Researcher: The starting design is a 64-residue minibinder against the molybdopterin synthase sulfur carrier subunit from Candidatus Acetothermia bacterium. How does it sit?

Target: MKVTVKIFFSFKEEVDGDNILIDLPAGAKVSDAFVNLSRRFPTLSKRLFAPSGEIHRHLSALVNGTNVTFRQGCNTGLKDGDTLTILPPVGGG

Starting design: SPRARAEYNELAKIKASVAQQFKDYVKRKRKEGGGAEVAIARVREKYNDFLVNINRMMADLAPQ

Predicted complex (target, then binder):
């Protein structure tokens, strides 16, 4: 199945929210999308995961505009054609 | 810049939408009963973290 990912991790004009298309197995969850993104873009791993290997505490994710904290968090299921929006934490030093 | 402004405006829309989602979540959980206030408190903490982060993102994009 195909999911469109939009990431807001820069305020610079050259690095805006580019849409990334990823292919996931049927029944995939938001956490599976994060793993896929970290494998394709290794530099994203530290922005998506804490050093413990858990999803970064302050990372926000929305599926079709719905913040996953109001659903099943990172266990929220994805469907073909979904849009996953990622708001990584702004660097606090 | 037009891109920074567009991104700021998109984040503002997301912020407003999520605020409404939180209100709807609270209403729904209270209708379910049993442990609702514990669940609401946990989600409120995460919602507050979201607000801190999105406000910082928007501030970085706004001219000051």
């Amino acid at each position: 199945m195909k999911v469109t990912v939009k990431i807001f991790f820069s305020f610079k004009e050259e690095v805006d929210g580019d849409n990334i298309l990823i292919d996931l197995p049927a029944g995939a969850k938001v956490s599976d999308a994060f793993v896929n993104l970290s494998r394709r873009f290794p530099t994203l791993s530290k922005r998506l995961f804490a050093p413990s290997g858990e999803i970064h505490r302050h990372l926000s994710a929305l599926v079709n505009g719905t913040n996953v904290t109001f659903r099943q968090g990172c266990n929220t299921g994805l469907k073909d054609g979904d849009t996953l929006t990622i708001l990584p934490p702004v660097g606090g030093g | 810049s037009p891109r920074a402004r567009a991104e700021y405006n998109e984040l503002a829309k997301i912020k407003a939408s999520v605020a409404q989602q939180f209100k709807d979540y609270v209403k729904r959980k209270r209708k379910e009963g049993g442990g609702a206030e514990v669940a609401i408190a946990r989600v409120r903490e995460k919602y507050n973290d979201f607000l801190v982060n999105i406000n910082r993102m928007m501030a970085d994009l706004a001219p000051q």

Modeller: All structures and binding effects here are computed, not measured. The binder's first helix runs from the target's strand residue Lys6 and loop residue Phe8 to Phe70, in a helix. Its second helix meets the target's Arg57, Leu87 and the loop through Val90.

Researcher: Is L11F+Y25H+R28I predicted to raise binding?

Modeller: No, it lowers predicted binding. In the first helix, Phe11 adds target Leu87 to its Phe8 contact, His25 still touches target Phe70, and Ile28 loses a marginal contact there. Elsewhere, binder Asp49's salt bridge and an Asn53 hydrogen bond disappear, so the bulkier ring may shift the fit.

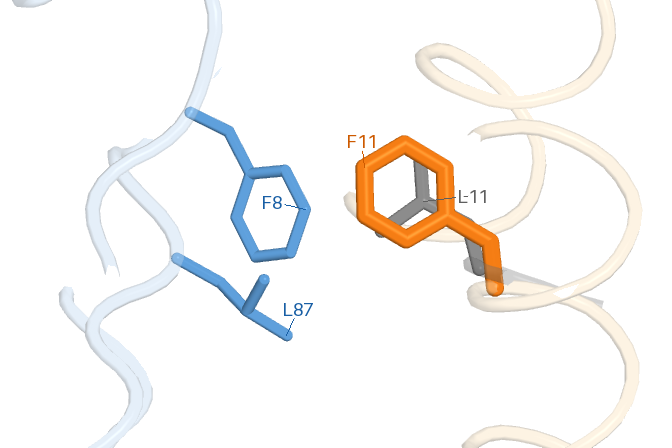
L11F beside target Phe8 and Leu87, with the old side chain gray, the new one orange and target residues blue. In every panel, a dashed line is a polar contact in that particular model; the description keeps to bonds found in a majority of the models.

Researcher: Which better describes R3H+M57A: stronger than the current lead, or weaker?

Modeller: Neither; it is predicted to bind equivalently. Arg3 only grazes the target, so His3 gives up little. In the second helix, Met57 covers target Phe8, Leu87 and Val90, whereas Ala57 touches just Phe9. The contacts don't explain why that is tolerated. The starting design stays.

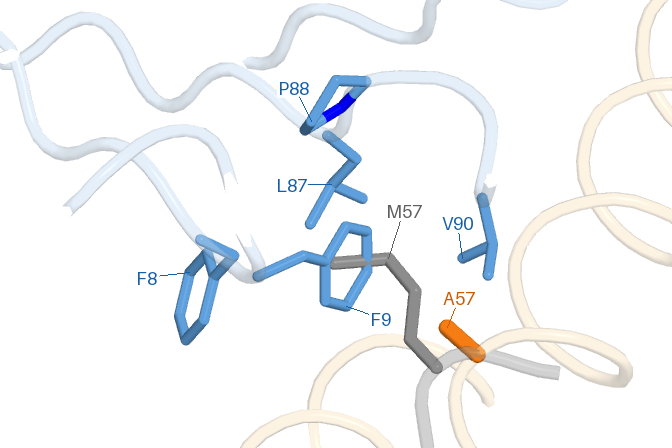
M57A with target Phe8, Phe9, Leu87 and Val90.

Researcher: Does V18F+Q21G strengthen the binder's hold?

Modeller: No, predicted binding gets far weaker. Phe18 retains valine's contacts with target Asn67 and Phe70. Gly21, however, loses glutamine's hydrogen bonds to the target backbone at Gly65 and Asn67. Glycine may also loosen the first helix, though either swap could contribute.

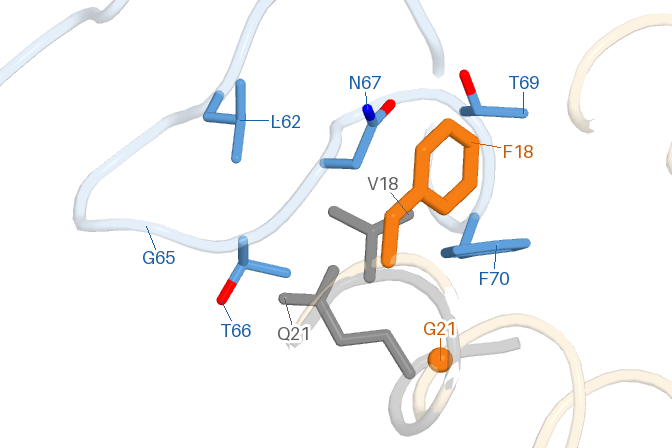
V18F+Q21G near target Gly65, Asn67 and Phe70.

Researcher: Does A41K+D60I raise, lower or preserve binding?

Modeller: It raises predicted binding, and this candidate becomes the current lead. In the second helix, position 41 stays off the target. Asp60 skims target Phe11 and Val90, while Ile60 rests against Phe9, plausibly because hydrocarbon suits that greasy loop better than a charge. Binder Arg56 also gains a hydrogen bond to the backbone of target Val90.

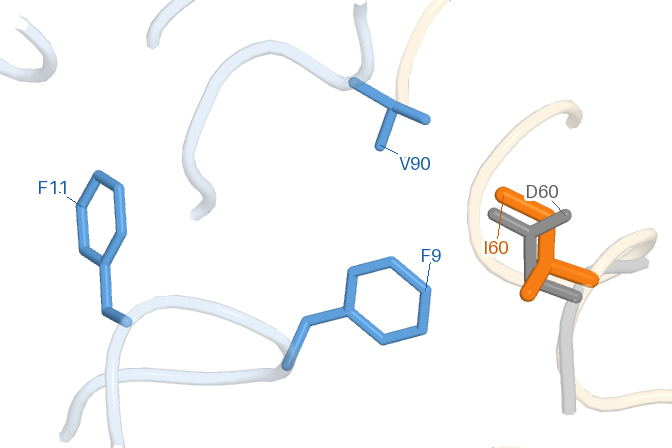
D60I with target Phe9, Phe11 and Val90.

Researcher: Is Q21G+L61G a stronger or weaker binder than the current lead?

Modeller: Weaker, in the prediction. Position 21 again loses its hydrogen bonds, and Gly61 gives up leucine's contact with target Phe9. Binder Ser17 picks up a bond to target Gly65, apparently too little compensation.

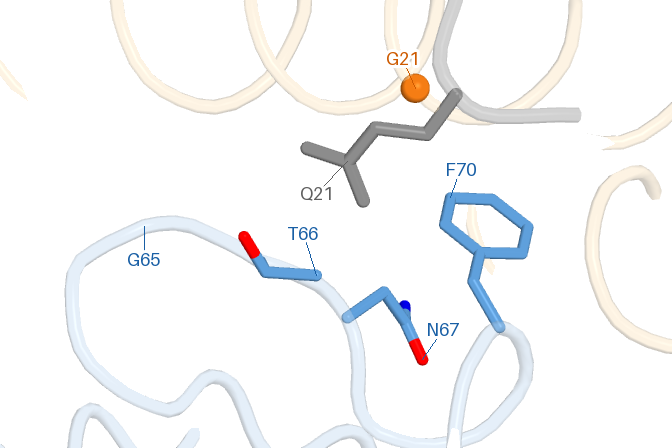
Q21G near target Gly65, Thr66, Asn67 and Phe70.

Researcher: Quick question: does K23P+L61R make it bind better?

Modeller: Yes, predicted binding goes up, so both swaps carry forward. Position 23 stays off the target, and Arg61 leans on target Phe9 as leucine does. Arginine can pair favorably with aromatic rings, but the contacts don't explain the gain, and proline usually strains a helix.

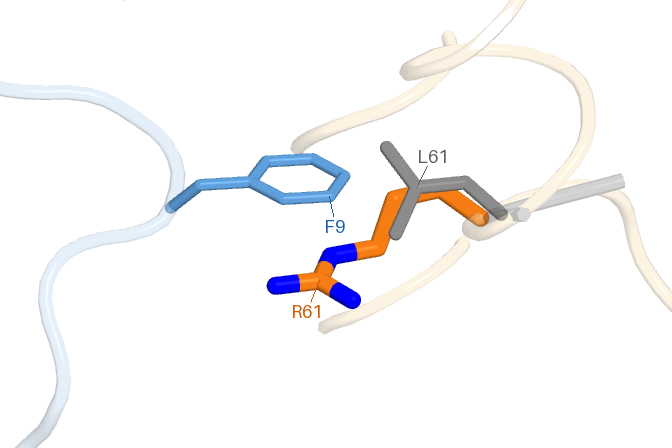
L61R beside target Phe9.

Researcher: Say whether A39D+R56K+R61L raises binding.

Modeller: It doesn't; predicted binding falls. Position 39 remains away from the target, and Leu61 still meets target Phe9. Lys56 touches target Val90 but lacks arginine's backbone hydrogen bond. Binder Glu7 also approaches the like-charged target Asp18. No single cause is isolated.

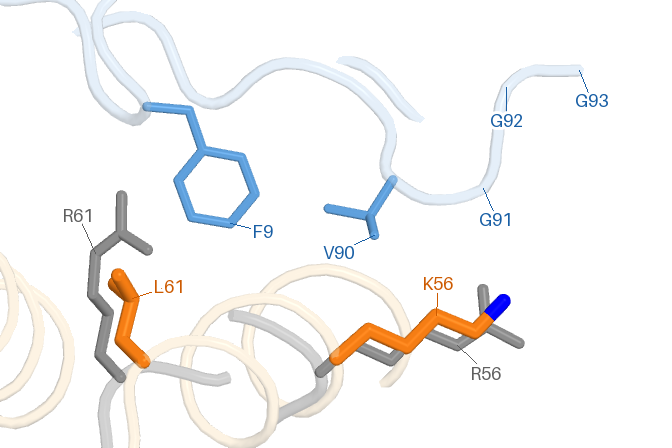
R56K+R61L near target Phe9, Val90 and Gly91 to Gly93.

Researcher: Would you describe A6R+E7D+P63Q as stronger or weaker?

Modeller: A stronger predicted binder, and it takes over as the current lead. Early in the first helix, Asp7 settles against target Phe8, which Glu7 only brushes. Arg6, unlike alanine, just reaches target Asp18, perhaps adding some charge attraction. Position 63 makes no lasting contact either way. The credit belongs to the set.

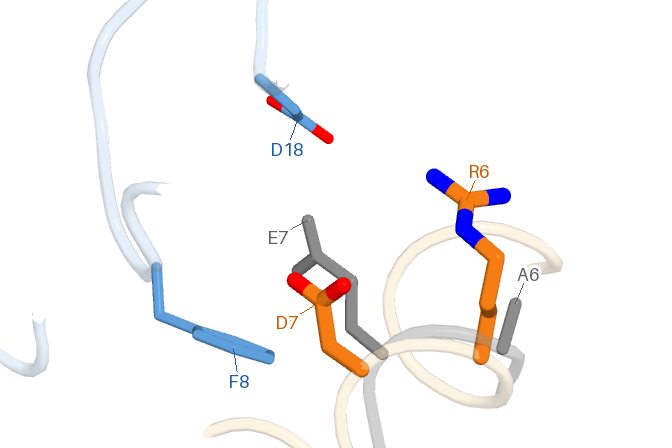
E7D+A6R with target Phe8 and Asp18.

Researcher: Does R3L+I60L tighten the hold on the target?

Modeller: No, the modelled hold weakens. Arg3 forms a salt bridge with target Asp18 in the current lead, which leucine cannot do. Leu60 touches target Ser10 instead of Phe9 and Val90, suggesting that branching shape matters as well as greasiness.

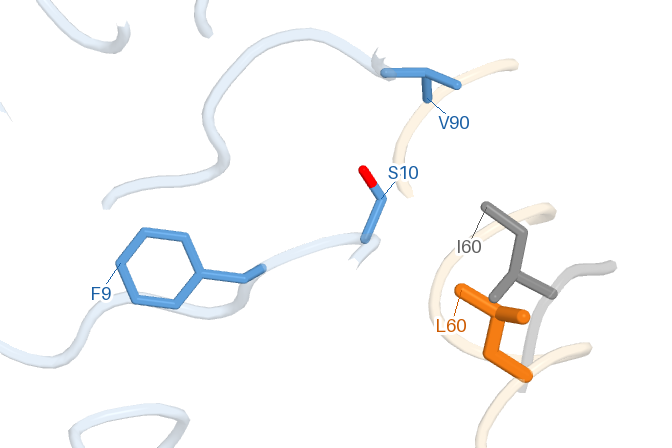
I60L near target Phe9, Ser10 and Val90.

Researcher: Indicate whether D7L+V43K raises, lowers or preserves binding.

Modeller: It lowers predicted binding sharply. No reliable bound arrangement emerges, so the new contacts are unknown. In the current lead, Asp7 touches target Phe8 and the second helix's Val43 touches target Phe70. A charged lysine in that nonpolar spot is a plausible problem, but Leu7 cannot be cleared.

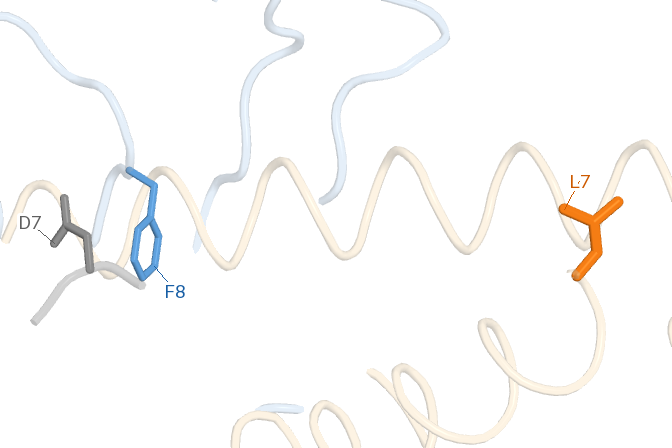
D7L near target Phe8, with the candidate laid onto the earlier design's pose.

Researcher: Is L11S+D49G stronger or weaker than the current lead?

Modeller: Weaker, as modelled. Small, polar Ser11 hardly reaches target Phe8, which leucine packs against. In the second helix, Gly49 loses aspartate's salt bridge to target Arg57 and its contact with His58. Binder Phe50 also leaves target Leu87, so both helices give something up.

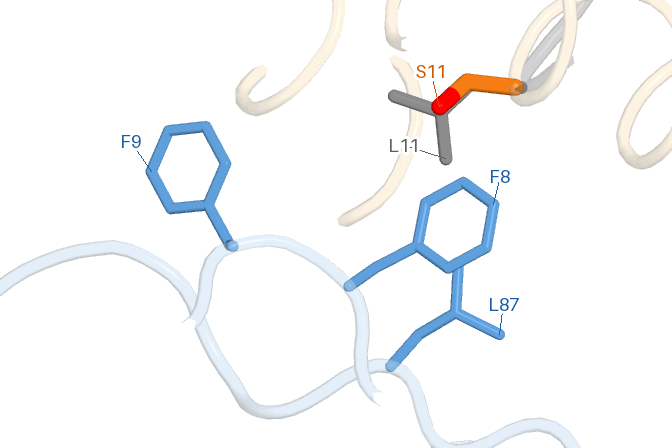
L11S with target Phe8, Phe9 and Leu87.

Researcher: Does V38A+R56K+R61L make it bind better?

Modeller: No, predicted binding stays about the same, and the current lead stands. Position 38 is off the interface. Lys56 again loses the bond to target Val90 and Leu61 keeps target Phe9, while binder Ile54 gains target Leu87. Those two arginines therefore look replaceable in some settings; the earlier drop may reflect A39D or the different parent design.

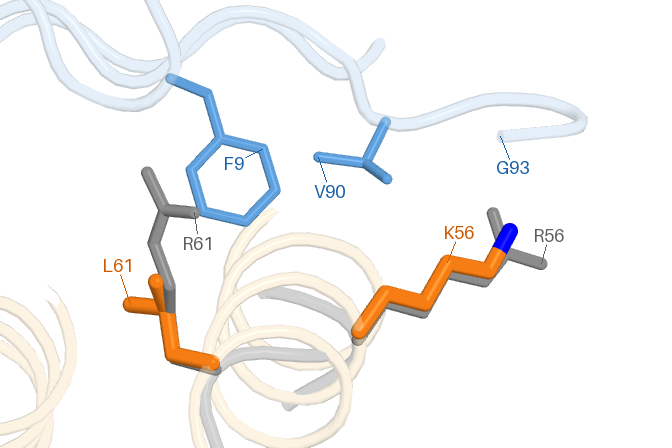
R56K+R61L beside target Phe9, Val90 and Gly93.

Researcher: Say whether E10I+I14L+Y25H raises binding.

Modeller: It doesn't; computed binding drops. Ile10 still touches target Phe8 but forfeits glutamate's salt bridge to Lys6. Leu14 trades target Phe8 for Leu62 and Gly65. His25 stays on target Phe70, although binder Arg28 loses its bond to that residue's backbone. Several first-helix losses may add up.

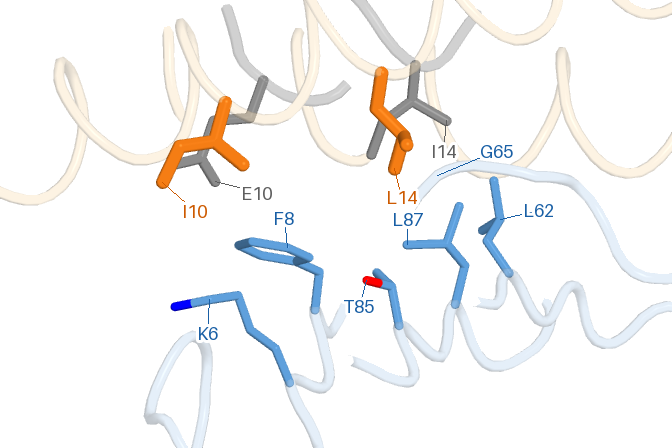
I14L+E10I near target Lys6, Phe8, Leu62 and Gly65.

Researcher: Which better describes V18N+R56Y, stronger or weaker?

Modeller: A weaker predicted binder. Asn18 exchanges valine's packing for hydrogen bonds to the target backbone at Gly65 and Asn67, while binder Gln21 loses its Gly65 bond. Tyr56 touches target Ser10 and Val90 without arginine's hydrogen bond. Binder Glu10 and Ile14 leave target Phe8, so the new polar contacts may come at the expense of fit.

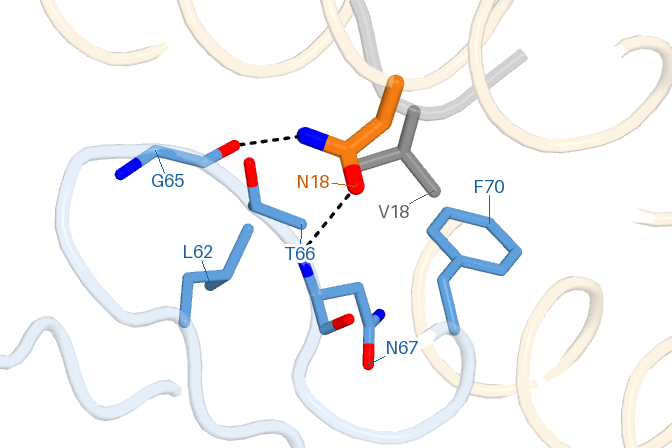
V18N with target Gly65, Asn67 and Phe70.

Researcher: Does E10Q+S17N+Y25R strengthen the hold?

Modeller: No, it is predicted to be much weaker. Gln10 reduces the salt bridge with target Lys6 to a hydrogen bond, and Asn17 loses serine's faint contact with target Gly65. Arg25 still lies against target Phe70 and bonds to its backbone, while binder Arg28's bond there vanishes. Losing both a charge pair and an aromatic ring could account for the fall.

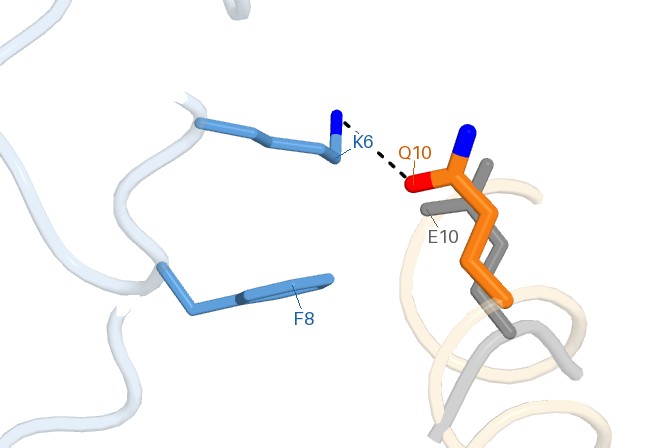
E10Q beside target Lys6 and Phe8.

Researcher: Does R3Y+E10W+D49M raise, lower or preserve binding?

Modeller: It greatly lowers predicted binding. The three swaps remove salt bridges to target Asp18, Lys6 and Arg57, respectively. Trp10 keeps target Phe8 and Met49 keeps target His58, but binder Ile14, Met57 and Ile60 each lose an aromatic partner. Extra hydrophobic bulk seems a poor substitute for matched charges.

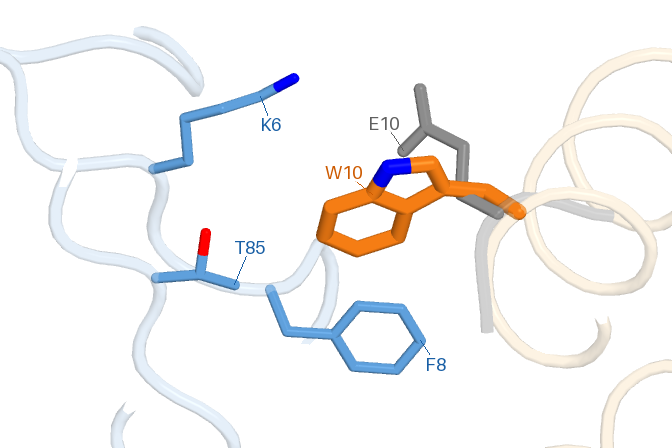
E10W near target Lys6, Phe8 and Thr85.

Researcher: Which design comes out best overall?

Modeller: The one carrying A6R+E7D+K23P+A41K+D60I+L61R+P63Q. It is predicted to bind far better than the start, with a confidently modelled interface.

Final design: SPRARRDYNELAKIKASVAQQFPDYVKRKRKEGGGAEVAIKRVREKYNDFLVNINRMMAIRAQQ

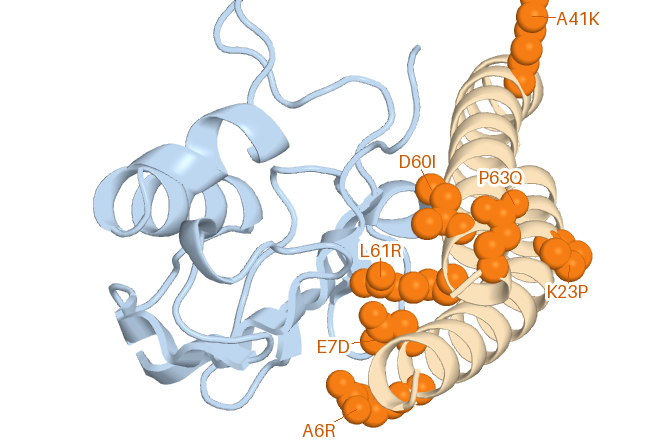
The final complex, with the target pale blue, the binder pale orange and side chains that differ from the start as orange spheres.

Researcher: So what does this target want from a binder?

Modeller: The predictions favor nonpolar cover for its exposed rings: binder Leu11 and Ile14 on target Phe8, Ile60 on Phe9, and binder Val18, Phe22, Tyr25 and Val43 around target Phe70. Binder Phe50 covers target Leu87.

They also favor complementary charges, with binder Arg3, Glu10 and Asp49 facing target Asp18, Lys6 and Arg57. Polar side chains at binder Gln21 and Asn53 bond to the target's loop backbones. Binder positions 56, 57 and 61 show some latitude.

The predictions disfavor glycine at interface positions, neutral replacements for those charges, and possibly a charge at 43 or larger rings at 11 and 18. Every candidate combines swaps, so these preferences for individual positions remain inferences.